Q: The target is Cx9C motif-containing protein 4, mitochondrial, from Clavispora lusitaniae: MSKPESCDENACKPFACAIQDCLIENGYNESKCTKAIDNLYKCCKQFYEENGPDAASVCCPKFNLLQLKLKQRSLGKIDAELIQSRK

The starting antibody Fv, numbered sequentially along each chain, is: VH: EVQLVQSGAEVKKPGASVKVSCKASGYTNSFDANHWVRQAPGQGLEWIGGIFPLSGRAYYRRKFQGRVTMTADTSTSTVYMELSSLRSEDTAVYYCARGGDFFYPGLHYFAYWGQGTLVTVSS VL: DVQVTQSPSSLSASVGDRVTITCRSSQSLYRSNGKNRLSWYLHKPGKAPQLLIYDASSRASGVPDRFSGSGSGTDFTLTISSLQPEDFATYYCLQNDGRPFTFGQGTKVEIK

Predicted structure:
């Protein structure tokens, strides 16, 4: 039995699956999947804002990597005040 | 660190099926695909197909379509490859492999490999 | 399908030699983010393949500096600057485009 990191908290799973579908349909050409990838990162941004930087979802990059991806794709920054209020 | 451990060697007769398992340990995200690659004696490496464990979606090289089935059991972090209607030319070492972290740019390479499973098809 | 062809199929070399292996793709592997979908692997009998180079030129973790990759588009090169005894193996390029994933036929590097 895999160790649950919250089996019911596969946060952002629909967005991860959408990327996988897009990659299969487009021969792994991620440039045709930019919207789906951005949608996942936006979902993961909200996930960490609601649950804090130490939370985990199998569908999201780790907190520090997500911050890099958001910056690289100009999708905003994780709201530091929301993270503080959840501590 | 991802580690991939495969099931043990198999001896099969022509026409039979074989099911090889690949259990992952260490951190993995559900986004990564598992791939299967084989090497027949005296031959190069050959990609068979892959599966996304999260969605259960599999995709196969055309020459294996209809004979190969890949499945995943996320509760045990295990993927399986079943090859049916075995022939002598299916004798090979079968490797599972996993890509690098998708979230890093350019990570569509095979970063982690299982130890290999020898499948021998003999009449 | 994208085909990749390695050259040479085999070579004999001595410890200390500079070794160059080429890989040519039937289609450009240059993709989004400006990187090439080409990787290099080392394979010894009885062992799993080992990733050496990803994205055509990036060395994987733990891979010695003597291994380098270069090239872009359709033409790629793996270079071993000074061959060591543990480098006698078969080397494969892999196109990572996924339509389908295809390996080169391999280059066996043998001791002279």
């Amino acid at each position: 039995m895999s160790k649950p990191e919250s089996c019911d908290e596969n946060a952002c799973k629909p967005f991860a699956c959408a990327i996988q579908d897009c990659l299969i349909e487009n021969g792994y050409n991620e440039s045709k999947c930019t919207k789906a990838i951005d949608n996942l990162y936006k979902c993961c941004k909200q996930f960490y804002e609601e649950n804090g930087p130490d939370a985990a979802s199998v569908c999201c990059p780790k907190f520090n990597l997500l911050q890099l991806k958001l910056k690289q794709r100009s999708l905003g920054k994780i709201d530091a005040e929301l993270i503080q209020s959840r501590k | 660190e991802v580690q991939l451990v495969q099931s043990g060697a198999e001896v099969k007769k022509p026409g039979a099926s074989v099911k090889v398992s690949c259990k992952a340990s260490g951190y993995t995200n559900s986004f990564d695909a598992n791939h299967w690659v084989r090497q027949a004696p005296g031959q190069g490496l050959e990609w068979i197909g892959g599966i996304f464990p999260l969605s259960g979606r599999a995709y196969y090289r055309r020459k294996f379509q209809g004979r190969v089935t890949m499945t995943a059991d996320t509760s045990t972090s295990t993927v399986y490859m079943e090859l049916s209607s075995l022939r002598s030319e299916d004798t090979a070492v079968y490797y599972c492999a996993r890509g690098g972290d998708f979230f890093y740019p350019g990570l569509h390479y095979f970063a982690y490999w299982g130890q290999g499973t020898l499948v021998t098809v003999s009449s | 399908d994208v085909q990749v062809t390695q050259s040479p199929s085999s070579l004999s070399a001595s410890v200390g030699d500079r070794v160059t292996i080429t890989c040519r793709s039937s289609q450009s592997l240059y993709r989004s983010n400006g990187k090439n979908r080409l990787s290099w692997y080392l394979h010894k009998p009885g062992k799993a393949p080992q990733l050496l180079i990803y994205d055509a030129s990036s060395r994987a973790s733990g891979v010695p500096d003597r291994f380098s990759g270069s090239g872009s588009g359709t033409d790629f090169t793996l270079t071993i600057s000074s061959l060591q005894p543990e480098d006698f193996a078969t080397y494969y390029c892999l196109q990572n485009d996924g339509r389908p994933f295809t390996f080169g036929q391999g280059t066996k590097v043998e001791i002279k």

A: Every structure and outcome here is computed, so the comparisons reflect predicted interfaces rather than measured affinities.

Q: What does VH H108I + VL S32N + VL R37K do?

A: The predicted effect is neutral, so the starting design stays. VH Ile108 keeps the histidine's contact with target Tyr28 and touches target Glu30, but cannot hydrogen-bond to it. VL Lys37, still positive, preserves the salt bridge to that glutamate, which may cushion the loss. VL Asn32 only grazes target Ser31.

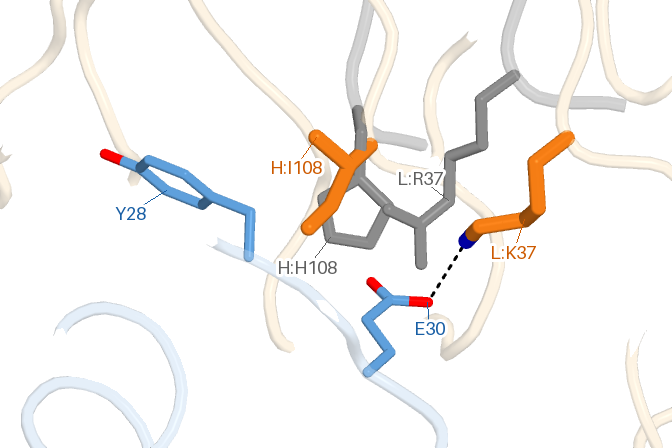
VH H108I and VL R37K beside target Tyr28 and Glu30, with old side chains gray, new ones orange and target residues blue. Each close-up shows one of several predicted models, with close polar atoms joined by dashes; some don't hold up in repeat predictions, and the text doesn't count them.

Q: How about VH L54Q + R57Y + Y59S, all in CDR-H2?

A: The modelled interaction gets much weaker. Originally, VH Leu54 lies against target Lys13, Cys17 and Gln20, VH Arg57 pairs with target Asp21, and VH Tyr59 covers target Ile24 and Tyr28. The candidate cannot be placed reliably, so its contacts are unknown. Removing nonpolar surface and a charge pair together probably undermines the hold on this helix.

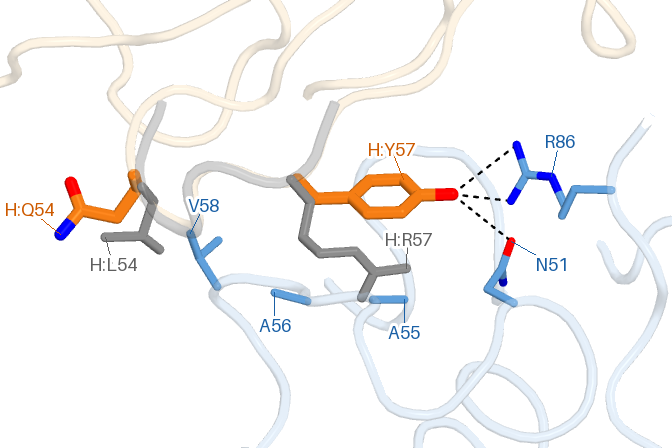
VH R57Y and L54Q, with the old binder laid onto the new pose, near target Asn51, Ala55, Ala56, Val58 and Arg86.

Q: And VH R57K + VL R99G?

A: The prediction is essentially unchanged, and neither mutation is kept. VH Lys57 takes over the arginine's salt bridge to target Asp21 and its contact with target Ile24. VL Gly99 meets target Gly27 through a backbone hydrogen bond instead of packing. The pose shifts, rearranging the CDR-H3 contacts.

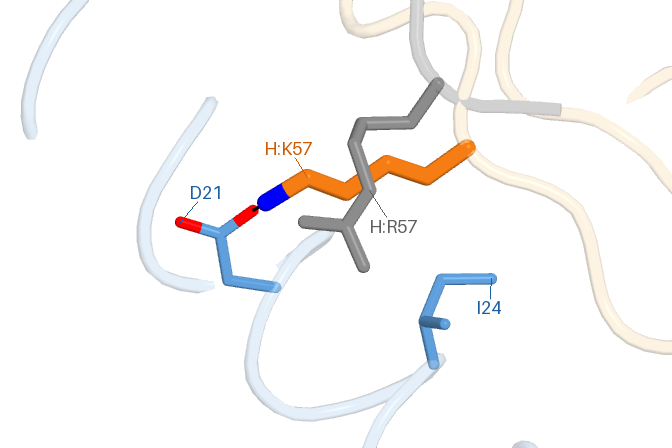
VH R57K beside target Asp21 and Ile24.

Q: What happens with VH S30F + VH F31S + VL D97H?

A: Modelled binding stays level, so the start remains the best design so far. Shrinking VH Phe31 gives up packing against target Ala16 and Ile19, and the new VH Phe30 and VL His97 only skim the surface. The binder shifts, bringing VH Leu54 to target Val58 and Cys59 and VH Thr28 to target Lys62, which may compensate.

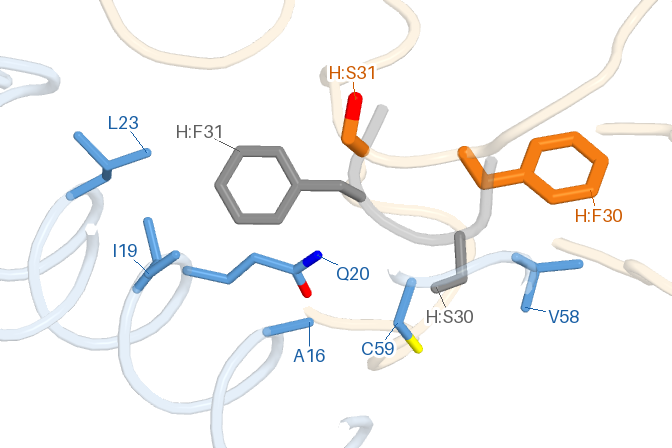
VH F31S and S30F with target Ala16, Ile19, Gln20, Leu23, Val58 and Cys59.

Q: What about VH F52I + Y104I?

A: This candidate has a strongly negative predicted effect. VH Phe52 normally spans target Gln20, Ile24 and Tyr28, while VH Tyr104 rests on target Leu65. No dependable pose emerges with the isoleucines. A branched side chain may be a poor substitute for a broad ring, though neither mutation can be blamed individually.

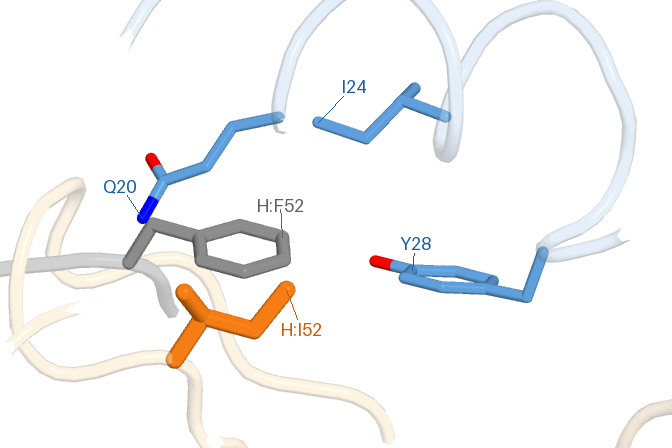
VH F52I beside target Gln20, Ile24 and Tyr28.

Q: How does VH Y27D + F102V + F103Q fare?

A: It makes little predicted difference and is set aside. In CDR-H3, VH Phe102 contacts target Ile19 and Ile37, and VH Phe103 contacts target Leu40 and Cys59 through Pro61. Their replacements reach target Pro61 and Leu65 instead. New polar contacts, including a salt bridge from VH Asp27 to target Lys62, may offset the lost hydrophobic packing.

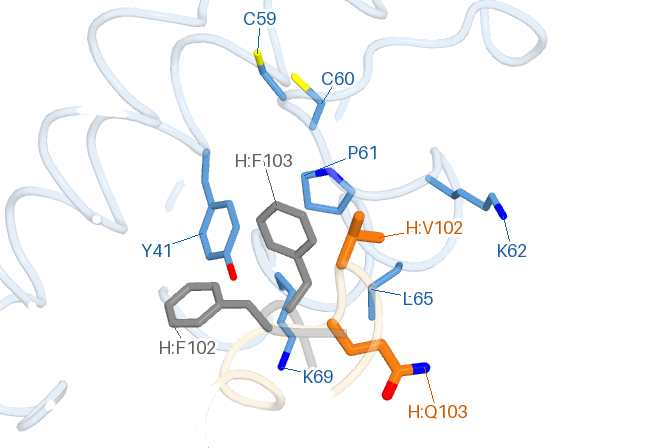
VH F103Q and F102V near target Tyr41, Cys59 through Lys62, Leu65 and Lys69.

Q: And VH Y104R + VL S58T + VL R99I?

A: The modelled interaction gets much stronger, making this the best design so far. In CDR-L3, VL Arg99 lies against target Gly27, whereas isoleucine settles against target Tyr28, plausibly a good nonpolar partner for that ring. VH Arg104 touches target Leu65 more lightly than the tyrosine does, and VL position 58 has no stable contact either way. VL Ile99 offers the clearest explanation, but it is not tested alone.

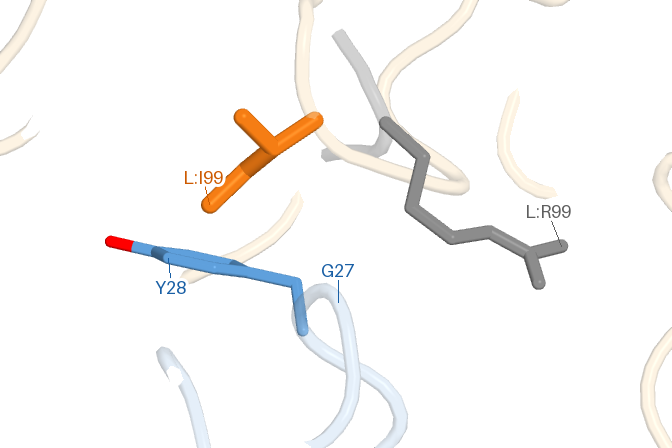
VL R99I beside target Gly27 and Tyr28.

Q: What does adding VH P105G + VL D97Y do?

A: The predicted effect is positive, and both mutations carry forward. The contacts do not explain why. VH position 105 makes no lasting contact before or after, and VL Tyr97 adds just a light touch on target Tyr28 to the aspartate's on target Gly27. Glycine might let CDR-H3 adopt a shape that proline forbids.

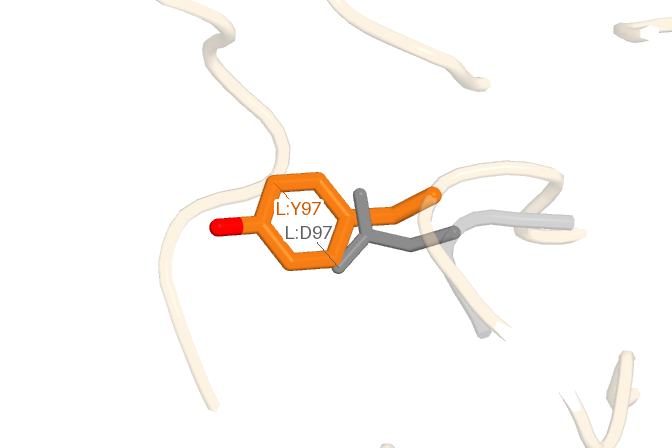
VL D97Y, with no target residue close enough to draw.

Q: What about VH H35W + VH R57K + VL R37N?

A: That weakens the modelled interaction, so it is dropped. VH Trp35 engages target Tyr28 more fully than histidine, and VH Lys57 keeps the bridge to target Asp21 while leaving target Ile24. Uncharged VL Asn37, however, loses the salt bridge to target Glu30. That is a likely cost, since the earlier candidate with lysine there holds level.

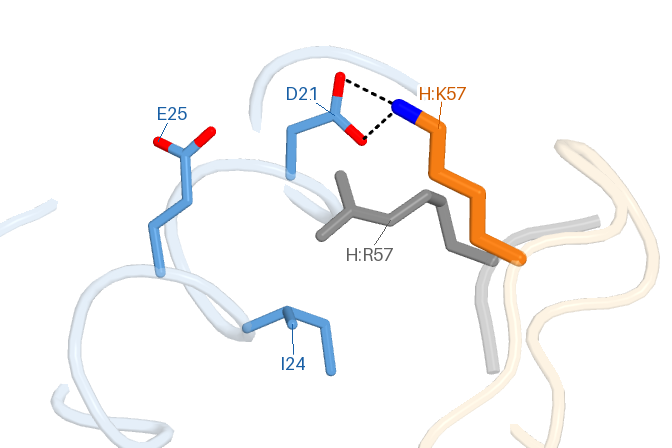
VH R57K near target Asp21, Ile24 and Glu25.

Q: How does VH F31S + H35Y + L54I compare?

A: Predicted binding is about equal, and nothing is carried forward. VH Ser31 loses the ring's packing against target Ala16, Ile19 and Leu40, and VH Ile54 retains only target Cys7 and Lys13 from leucine's wider footprint. VH Tyr35 turns a faint contact with target Tyr28 into a hydrogen bond, perhaps helping to balance those losses.

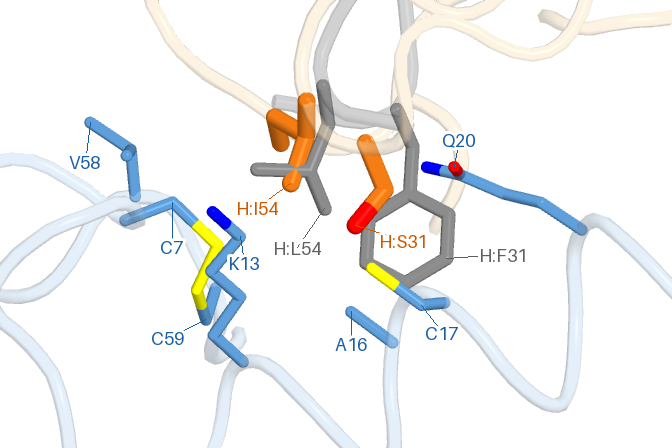
VH L54I and F31S with target Cys7, Lys13, Ala16, Cys17, Gln20, Val58 and Cys59.

Q: And VH S30F + VL R31H?

A: Here the predicted effect is negative. In the best design so far, VH Ser30 nestles against target Cys7 and Val58, with a backbone hydrogen bond to target Gln20; phenylalanine merely brushes that glutamine. VL His31 keeps the arginine's contact with target Asn29. The serine has more to lose than in the starting design, which may explain why the earlier candidate tolerates VH S30F.

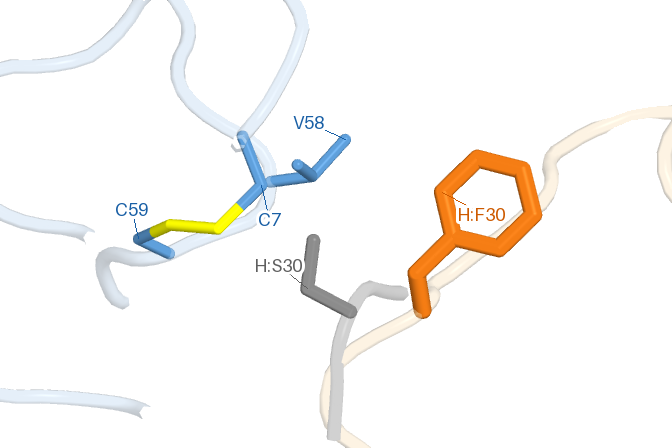
VH S30F near target Cys7, Val58 and Cys59.

Q: What comes of VH N29S + A33S + R104Y?

A: The modelled interaction holds steady, and the candidate is not adopted. VH Ser29 loses a faint contact with target Val58, while VH Ser33, like alanine, hardly reaches target Tyr28. Arginine and tyrosine at VH position 104 both lean on target Leu65, suggesting that the arginine is not the main source of the earlier large gain.

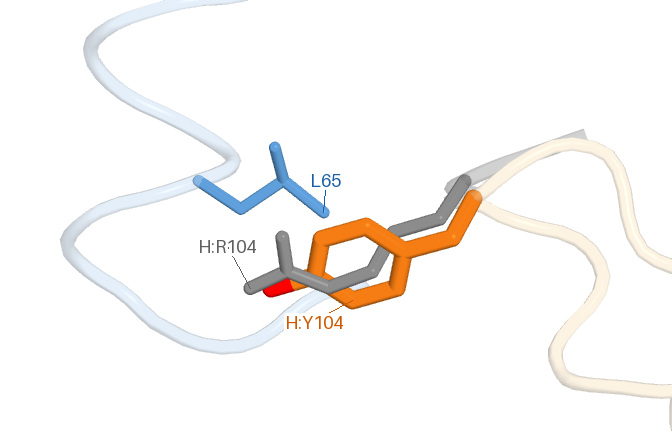
VH R104Y beside target Leu65.

Q: What about VH N34T + VH H108G + VL G98N?

A: A stronger modelled interaction makes this the best design so far. VH Gly108 gives up the histidine's hydrogen bond to target Glu30, VH position 34 stays off the target, and VL position 98 still just grazes target Gly27. Any benefit therefore seems indirect: VH Tyr27 now meets target Lys62, VH Phe102 regains target Ile37, and VL Ser32 hydrogen-bonds to target Ser31.

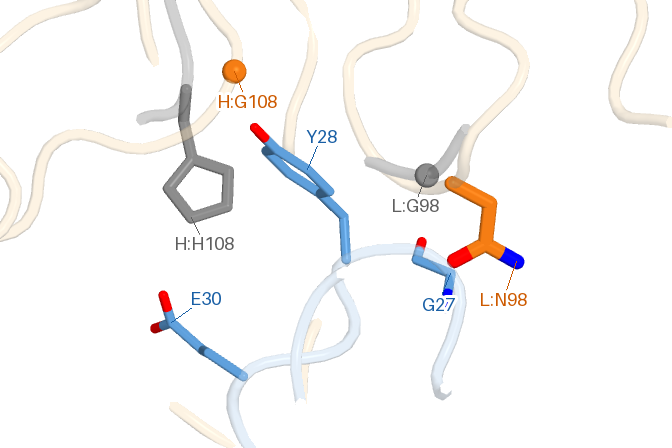
VH H108G and VL G98N with target Gly27, Tyr28 and Glu30.

Q: How does VL Y30L + R31Q, in CDR-L1, turn out?

A: Its predicted effect is negative, so neither mutation stays. VL Gln31 still hydrogen-bonds to target Asn29 but lacks the arginine's packing against it. VL position 30 has no persistent contact with either side chain. The shorter glutamine may be responsible, or the tyrosine may help support the loop.

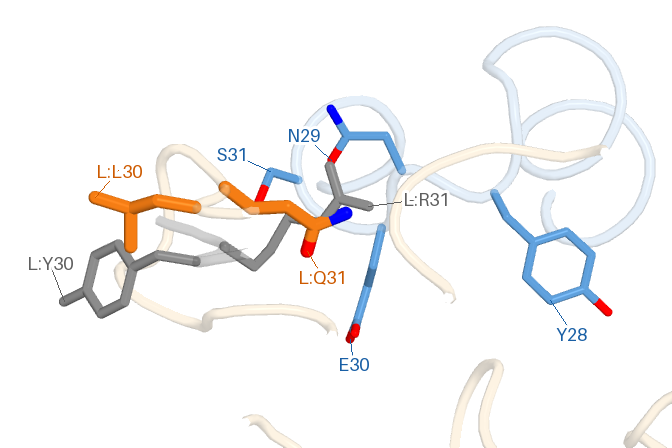
VL R31Q and Y30L near target Tyr28, Asn29, Glu30 and Ser31.

Q: And VH R104E + VL R31Q + VL N98G?

A: The modelled interaction gets weaker, and the candidate is dropped. VH Glu104 still contacts target Leu65 despite the reversed charge, and VL Gly98 keeps a marginal touch on target Gly27. VL Gln31 trades the hydrogen bond and packing at target Asn29 for glancing contacts. Both candidates with VL R31Q fall behind, which implicates it without isolating it.

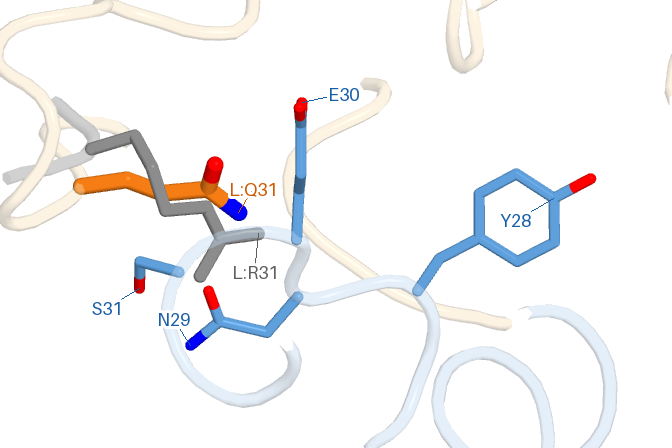
VL R31Q beside target Tyr28, Asn29, Glu30 and Ser31.

Q: Which design is best overall?

A: It carries VH N34T + Y104R + P105G + H108G and VL S58T + D97Y + G98N + R99I. Its interface is confidently predicted, and its modelled interaction is much stronger than the start's. Its sequence is: VH: EVQLVQSGAEVKKPGASVKVSCKASGYTNSFDATHWVRQAPGQGLEWIGGIFPLSGRAYYRRKFQGRVTMTADTSTSTVYMELSSLRSEDTAVYYCARGGDFFRGGLGYFAYWGQGTLVTVSS VL: DVQVTQSPSSLSASVGDRVTITCRSSQSLYRSNGKNRLSWYLHKPGKAPQLLIYDASTRASGVPDRFSGSGSGTDFTLTISSLQPEDFATYYCLQNYNIPFTFGQGTKVEIK

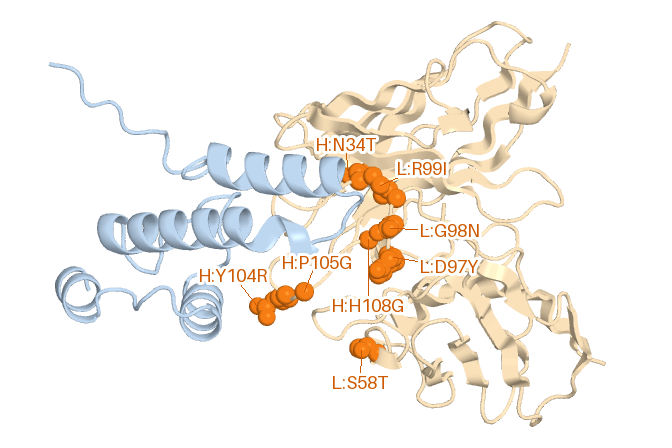
The final complex, with the target pale blue, the binder pale orange and side chains that differ from the start as orange spheres.

Q: What does this target want from a binder?

A: The predictions favor hydrophobic coverage supported by charge pairs, although grouped mutations make each preference an inference. Along the target helix from Lys13 to Ile24, that means aromatic VH Phe52 and Tyr59, nonpolar VH Leu54, and a positive charge at VH position 57 for target Asp21. VH Phe31, Phe102 and Phe103 cover the patch around target Ile19 and Leu40, though replacements are tolerated when other contacts form.

On the target loop at Gly27 to Asn29, they favor nonpolar VL Ile99 and Phe101 against target Tyr28 and long, hydrogen-bonding VL Arg31 at target Asn29. Next door, target Glu30 suits a positive charge at VL position 37. The best design also has small residues at VH positions 30, 105 and 108, while VH position 104 accepts arginine or tyrosine beside target Leu65.

The predictions argue against stripping CDR-H2 of its packing and charge together, replacing both VH Phe52 and Tyr104 with isoleucine, neutralizing VL Arg37, shortening VL Arg31, or enlarging VH Ser30 once it sits against the target.